The target is a PilZ domain-containing protein from Eubacteriales.

Target sequence: MLERQIKPEGGVVYCDLGKLCPEAGQIIDCSMTLAGVLPERRVALAAELMDGDTCLGARLFTIPPHHEGAAADLRLTGLRFYLPQGADHPLTLRADAHYVDRNERCLLPEP

Starting minibinder sequence: HYRGKYFLYRIDEDGEIETRRLTKERGEAKIAAFEADPNGYLVSLELKTPEGTYYYYIFIYPDYQKTIYYFV

Predicted starting complex, target first:
Amino acid sequence: MLERQIKPEGGVVYCDLGKLCPEAGQIIDCSMTLAGVLPERRVALAAELMDGDTCLGARLFTIPPHHEGAAADLRLTGLRFYLPQGADHPLTLRADAHYVDRNERCLLPEP
Amino acid sequence: HYRGKYFLYRIDEDGEIETRRLTKERGEAKIAAFEADPNGYLVSLELKTPEGTYYYYIFIYPDYQKTIYYFV
């Protein structure tokens, strides 16, 4: 599994998850590194699992602030997607992250 | 838990984040309950610092509108 880094405010990143075309009913478990996260800042993250240009699933959530006095890397694991129908192409994960002050959401643009 | 404290974060339907501090015992029990809950996913985070690596957990319900965040 290829793990890529994204940065808050760094734009959408595409990560090729490999050559597998999973069967129906499988769970795809993803990981990524959110690099250079400033302390005391809330981050909204959006991630979409893609079969070509088709979104098979999305995860949107907010990461609470850390309190380490300097920028730090956060490695995220256990980001899972259930695929009831499987996929026809090797999968990619696309993700974006933004600093937010309150309940703002990070939305990914159309592919 | 973070620096000896456990915090539970919850996002409501309007996207508001509610924070609750927990004791160590209740925090550990909550992590175990999330790990056993088949209705959602536990996302793990590693925060690497010069003083060491700290671990956080976020529990996500599939509907994406209600997410429970959890510091460890």

Every structure and outcome here is computed, so the verdicts reflect predictions rather than measured binding.

The first mutant swaps the binder's T to H at position 49 and Y to I at position 69, and it is inferior to the start by the score. The sites lie on binder strands 3 and 5. Neither design can be placed reliably on the target, so contacts cannot explain the difference.

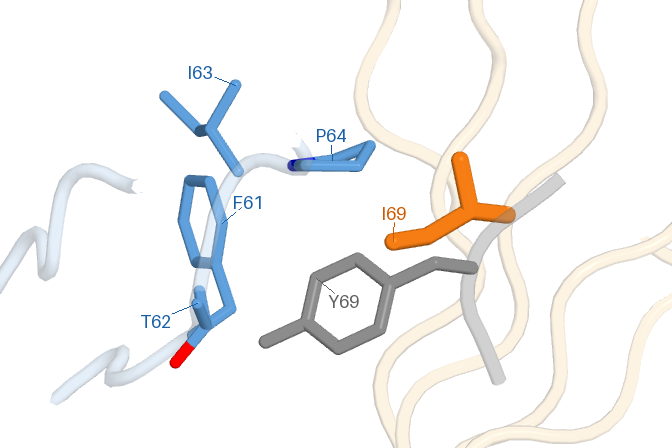
Y to I at position 69, with the old side chain gray, the new one orange, and target residues F61, T62, I63 and P64 blue. Only one of the repeated predictions is pictured each time, with dashes for its possible hydrogen bonds; a bond that most other predictions lack is treated as absent in the text.

Swapping K to M at position 48, on strand 3, and Y to N at position 69 gives a poorer predicted binder than the start. The binding mode remains too uncertain to interpret.

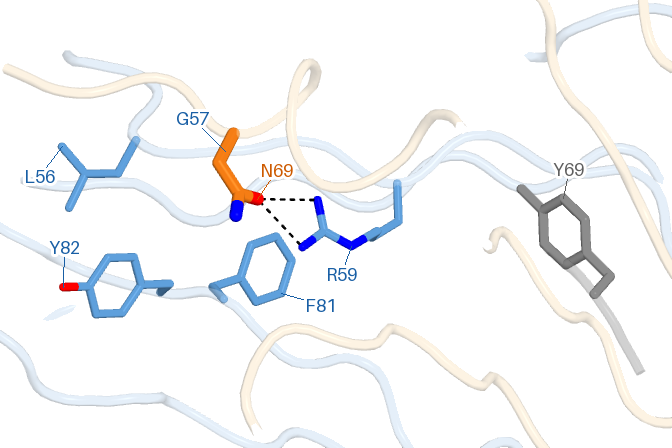
Y to N at position 69 near target residues L56, R59, F81 and Y82, with the old binder laid onto the new pose.

With T to K at position 67 and Y to M at position 69, both on strand 5, predicted affinity falls. Again there is no trustworthy arrangement to inspect, and the start remains the running best.

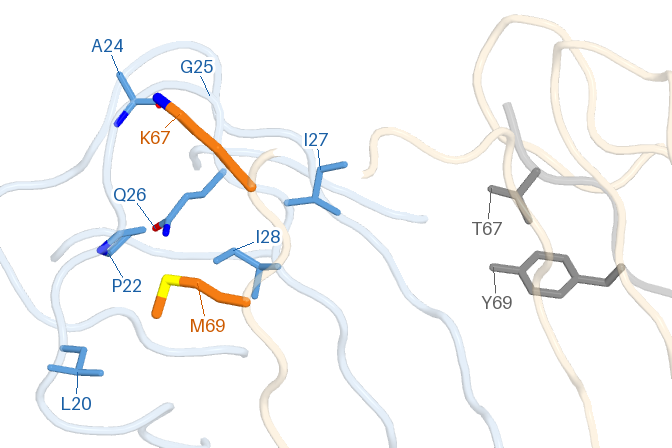
T to K at position 67 and Y to M at position 69 near target residues L20, P22 and A24 to I28, with the old binder laid onto the new pose.

A single swap, S to R at position 44, is far superior by the score and becomes the running best. The binder now has a well-defined placement, with the backbone of its R44, on strand 3, hydrogen bonding to the backbone of the target's T77. Serine has the same backbone groups, so this bond alone does not explain the advantage of arginine.

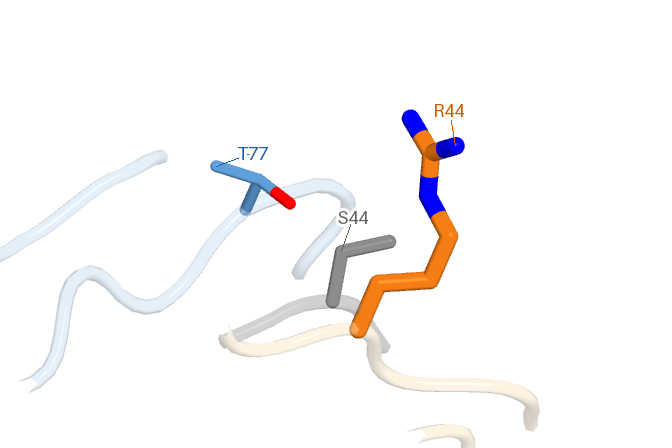
S to R at position 44, beside the target's T77.

On that background, V to K at position 43 and I to P at position 58 are predicted to destabilize the complex severely. The valine lies against the target's F61 and L79, and the isoleucine, on strand 4, against its F61 and I63. The mutant has no dependable placement. Either swap could be responsible, since lysine brings charge to a nonpolar patch and proline tends to disrupt strands.

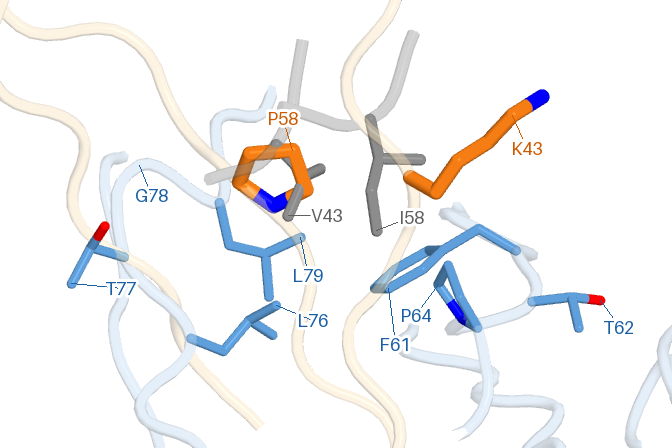
V to K at position 43 and I to P at position 58, laid onto the earlier pose near target residues F61, T62, L76 and L79.

Changing Y to E at position 9 and Y to T at position 61 yields a better predicted binder. On strand 1, Y9 rests on the target's P64 and P65, whereas glutamate keeps the P64 contact and forms a salt bridge with the target's R42. Position 61, on strand 4, goes from having no steady partner to a backbone hydrogen bond with the target's R105. The binder's Y41 also gains a hydrogen bond to the target's L60 backbone, and its Q65 trades packing for a hydrogen bond with the target's T62. The charge pair plausibly helps, but neither swap is tested alone. Both join R44 in the running best.

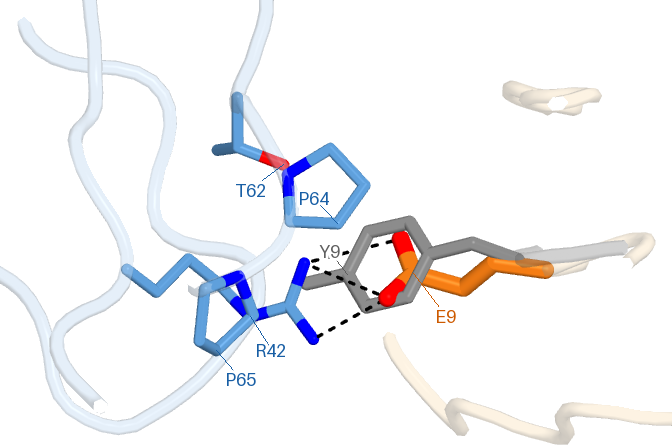
Y to E at position 9, with target residues R42, T62, P64 and P65.

Next come I to K at position 58 and T to M at position 67, and predicted affinity falls sharply. Lysine still touches the target's F61 and bonds to its T62 backbone, but leaves its I63. Methionine, like threonine, sits against the target's P64. The binder shifts, and its E9, L45 and Y54 lose packing contacts. A new hydrogen bond seems a poor exchange for hydrophobic fit at position 58.

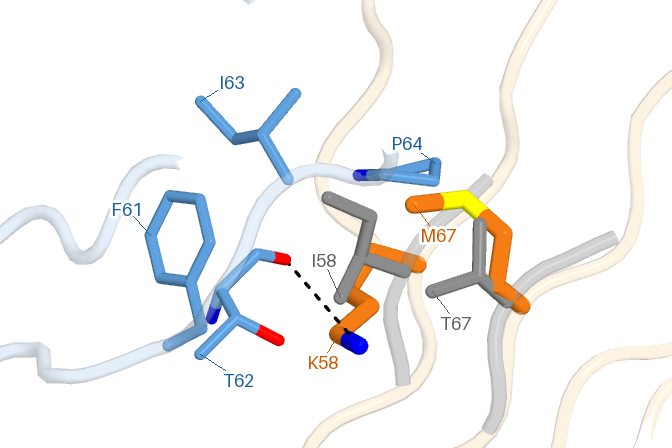
I to K at position 58 and T to M at position 67, with target residues F61 to P64.

The mutant with Y to D at position 41 and P to D at position 62 is inferior by the score. On strand 3, D41 stays against the target's R59 and adds a salt bridge to it, but lacks tyrosine's bond to the target's L60 backbone. Loop position 62 only grazes the target's R105 in either form, and the binder's I58 parts from the target's I63. An added salt bridge evidently does not guarantee a better prediction.

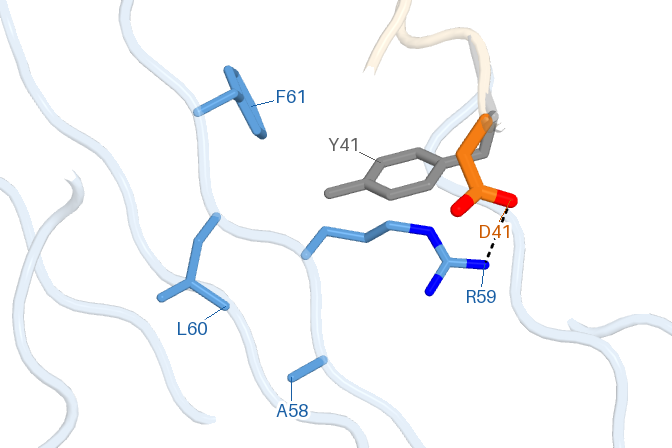
Y to D at position 41, with target residues A58 to F61.

Swapping G to Y at position 15 and L to W at position 47 makes a much poorer predicted binder. Position 15, on strand 2, just brushes the target's N103 before and after. On strand 3, L47 fits against the target's H66, A72 and L74, and tryptophan loses the A72 contact. The binder's Y54, I58 and Q65 lose interactions too. The large ring may fit badly, although replacing glycine could also strain the binder.

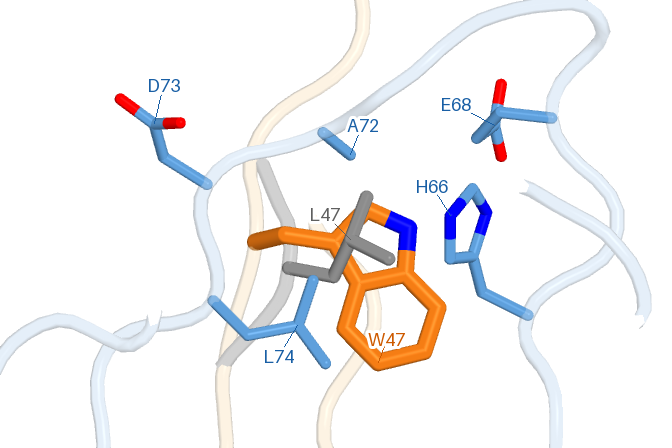
L to W at position 47, with target residues H66, E68, A72 and L74.

Together, V to N at position 43 and Y to H at position 54 are predicted to destabilize the complex greatly. Asparagine replaces valine's packing on the target's F61 and L79 with a hydrogen bond to its G78 backbone. On strand 4, Y54 both touches and bonds to the target's E68, while the shorter histidine finds no lasting partner. The binder moves and sheds other contacts, perhaps because two anchors are disturbed at once.

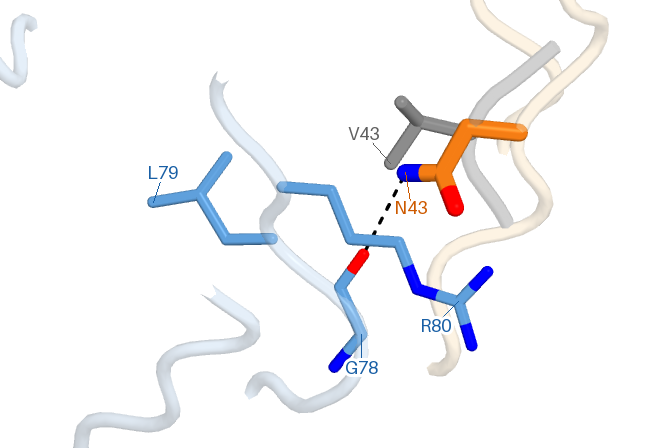
V to N at position 43 near target residues G78, L79 and R80, with the old binder laid onto the new pose.

With L to F at position 47 and T to Y at position 49, predicted affinity drops steeply. Position 47 still meets the target's H66, A72 and L74, and position 49 its E68, so the contacts leave the result unexplained. Crowding by larger rings is one possibility, consistent with the earlier tryptophan mutant.

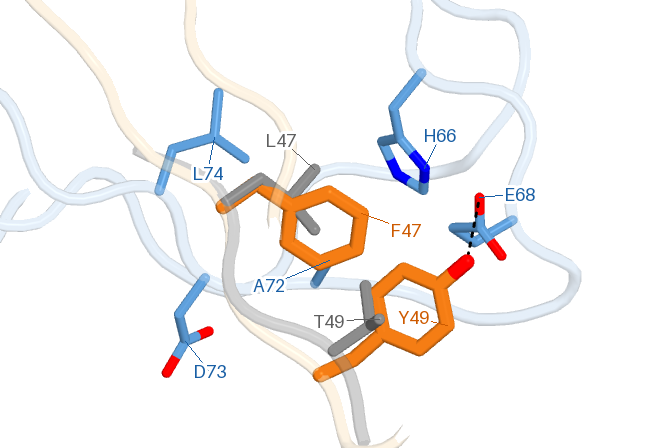
L to F at position 47 and T to Y at position 49, with target residues H66, E68, A72 and L74.

The pairing of Y to K at position 54 and Q to W at position 65 is far inferior by the score. Lysine replaces tyrosine's contacts with the target's E68 by a salt bridge. On strand 5, Q65 touches the target's F61 and hydrogen bonds to both the backbone and side chain of its T62, whereas tryptophan only leans on the target's L60 and F61. Losing those bonds may matter, along with contacts lost by the binder's I11, Y41 and I58.

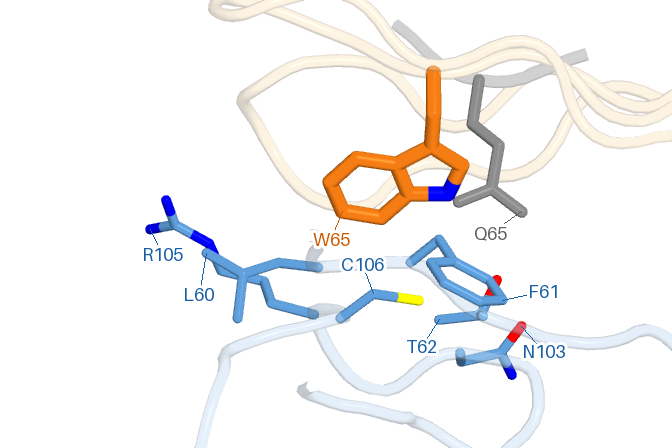
Q to W at position 65, with target residues L60, F61, T62 and R105.

On its own, Q to K at position 65 produces a much poorer predicted binder. Lysine holds none of glutamine's contacts, the binder shifts, and its E9, I11 and Y41 lose interactions. This mutant isolates position 65. Glutamine's amide can both donate and accept hydrogen bonds, which probably suits the target's T62 better than a charged group that only donates.

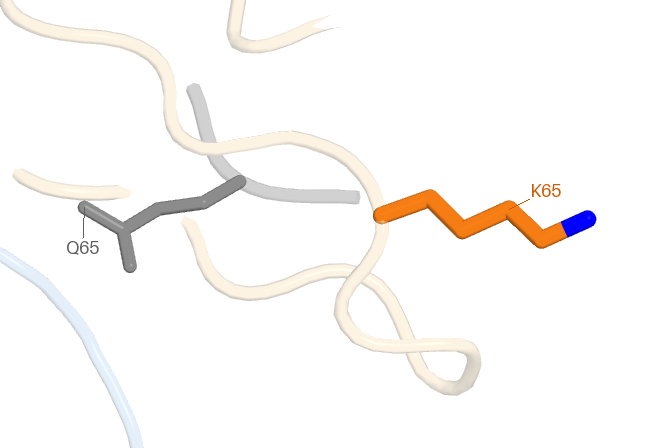
Q to K at position 65, with the old binder laid onto the new pose and no target residue near enough to draw.

Swapping Y to I at position 41 and T to S at position 49 leaves predicted affinity about level, and the running best is unchanged. Isoleucine preserves packing on the target's R59, as serine does on its E68. Hydrogen bonds to the target's L60 backbone, R105 and T62 side chain disappear, suggesting that these particular bonds are not essential.

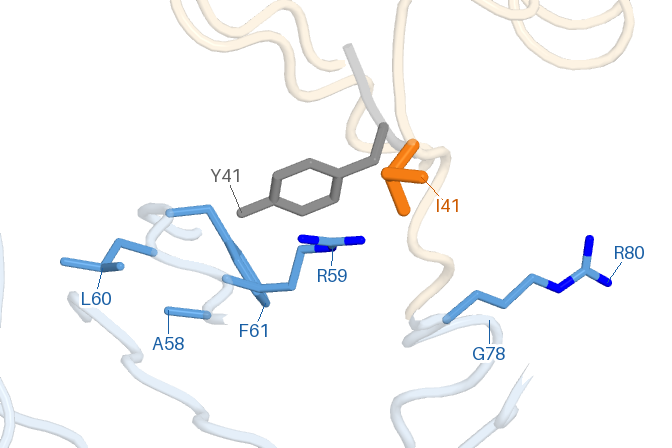
Y to I at position 41, with target residues A58 to F61, G78 and R80.

The combination of I to R at position 17 and L to F at position 45 is predicted to destabilize the complex. On strand 2, I17 touches the target's N103, while arginine instead sits near the target's R42, where like charges may repel. On strand 3, phenylalanine retains leucine's contacts with the target's I63, L74 and L76, though its bulk could also carry a cost. The binder's Y69 leaves the target's P64.

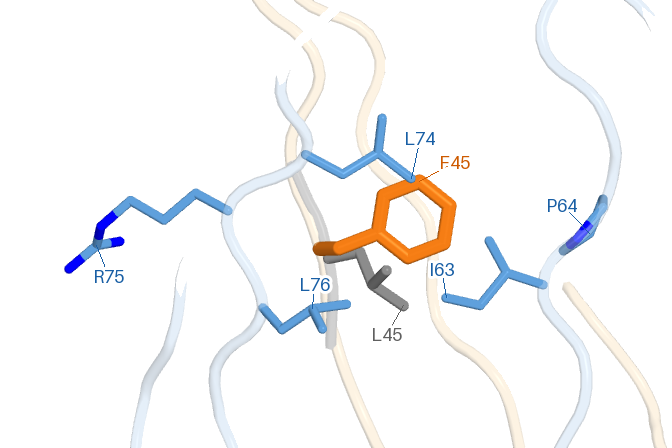
L to F at position 45, with target residues I63, L74 and L76.

A mutant carrying R to E at position 44 and Q to L at position 65 is far inferior by the score. Glutamate merely skims the target's T77 and R80, without the backbone bond. Leucine still touches the target's F61, but its side chain cannot hydrogen bond to the neighbouring T62. The binder's Y41, L45 and I58 also lose contacts. Both positions matter in single swaps, so both may contribute here.

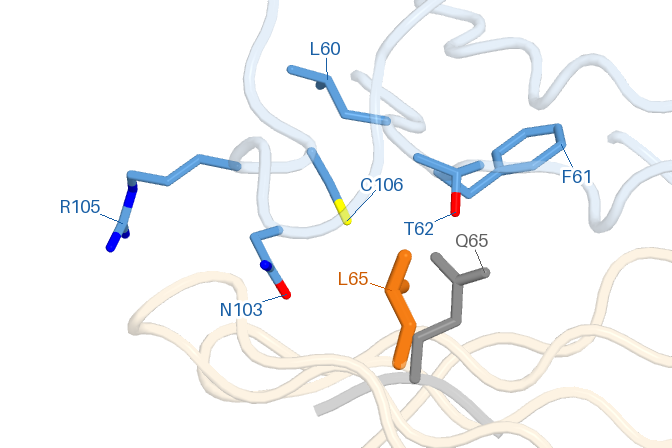
Q to L at position 65, with target residues L60, F61, T62 and R105.

With I to Q at position 60 and Y to L at position 69, predicted affinity rises, and both swaps enter the running best. Position 60, on strand 4, goes from packing on the target's F61 to lightly touching its L60, F61 and R105, while position 69 lets go of the target's P64. Elsewhere, the binder's Y56 settles against the target's I63 and L74, Q65 moves its packing from the target's F61 to T62, and the binder's T61 loses its bond to the target's R105. The benefit may therefore be indirect, and it cannot be assigned to either swap.

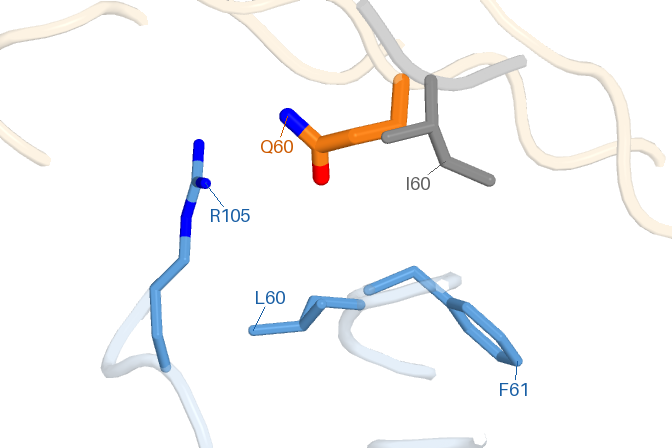
I to Q at position 60, with target residues L60, F61 and R105.

The best design overall carries E9, R44, Q60, T61 and L69. It is a far better predicted binder than the start, with a confidently modelled interface.

Final sequence: HYRGKYFLERIDEDGEIETRRLTKERGEAKIAAFEADPNGYLVRLELKTPEGTYYYYIFQTPDYQKTILYFV

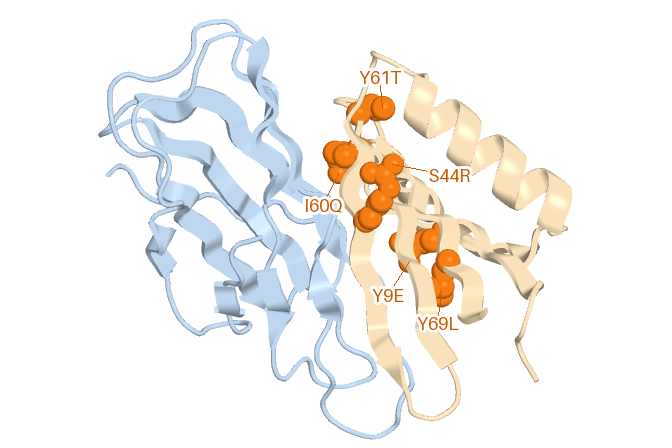
The whole final complex, with the target pale blue, the binder pale orange, and side chains that differ from the start as orange spheres.

The predictions favor a binder whose strand 3 pairs, backbone to backbone, with the target's T77 and R75 through R44 and E46. Arginine is the best residue tried at position 44, despite lying near the target's R80. Hydrophobic packing comes from the binder's V43, L45, L47, Y56 and I58, which together cover the target's F61, I63, L74 and L76. Around them, the favored polar groups are glutamine at position 65 for the target's T62 and, less certainly, glutamate at 9 for its R42 and tyrosine at 54 for its E68. Positions 41 and 49 tolerate isoleucine and serine together.

The clearest thing to avoid is lysine at position 65. Paired swaps also argue against polar or charged residues at 43, lysine or proline at 58, aromatic rings at 47, and positive charge beside the target's R42. Mutants that gain a salt bridge or hydrogen bond while giving up packing on the target's F61 or I63 are generally predicted to bind less well.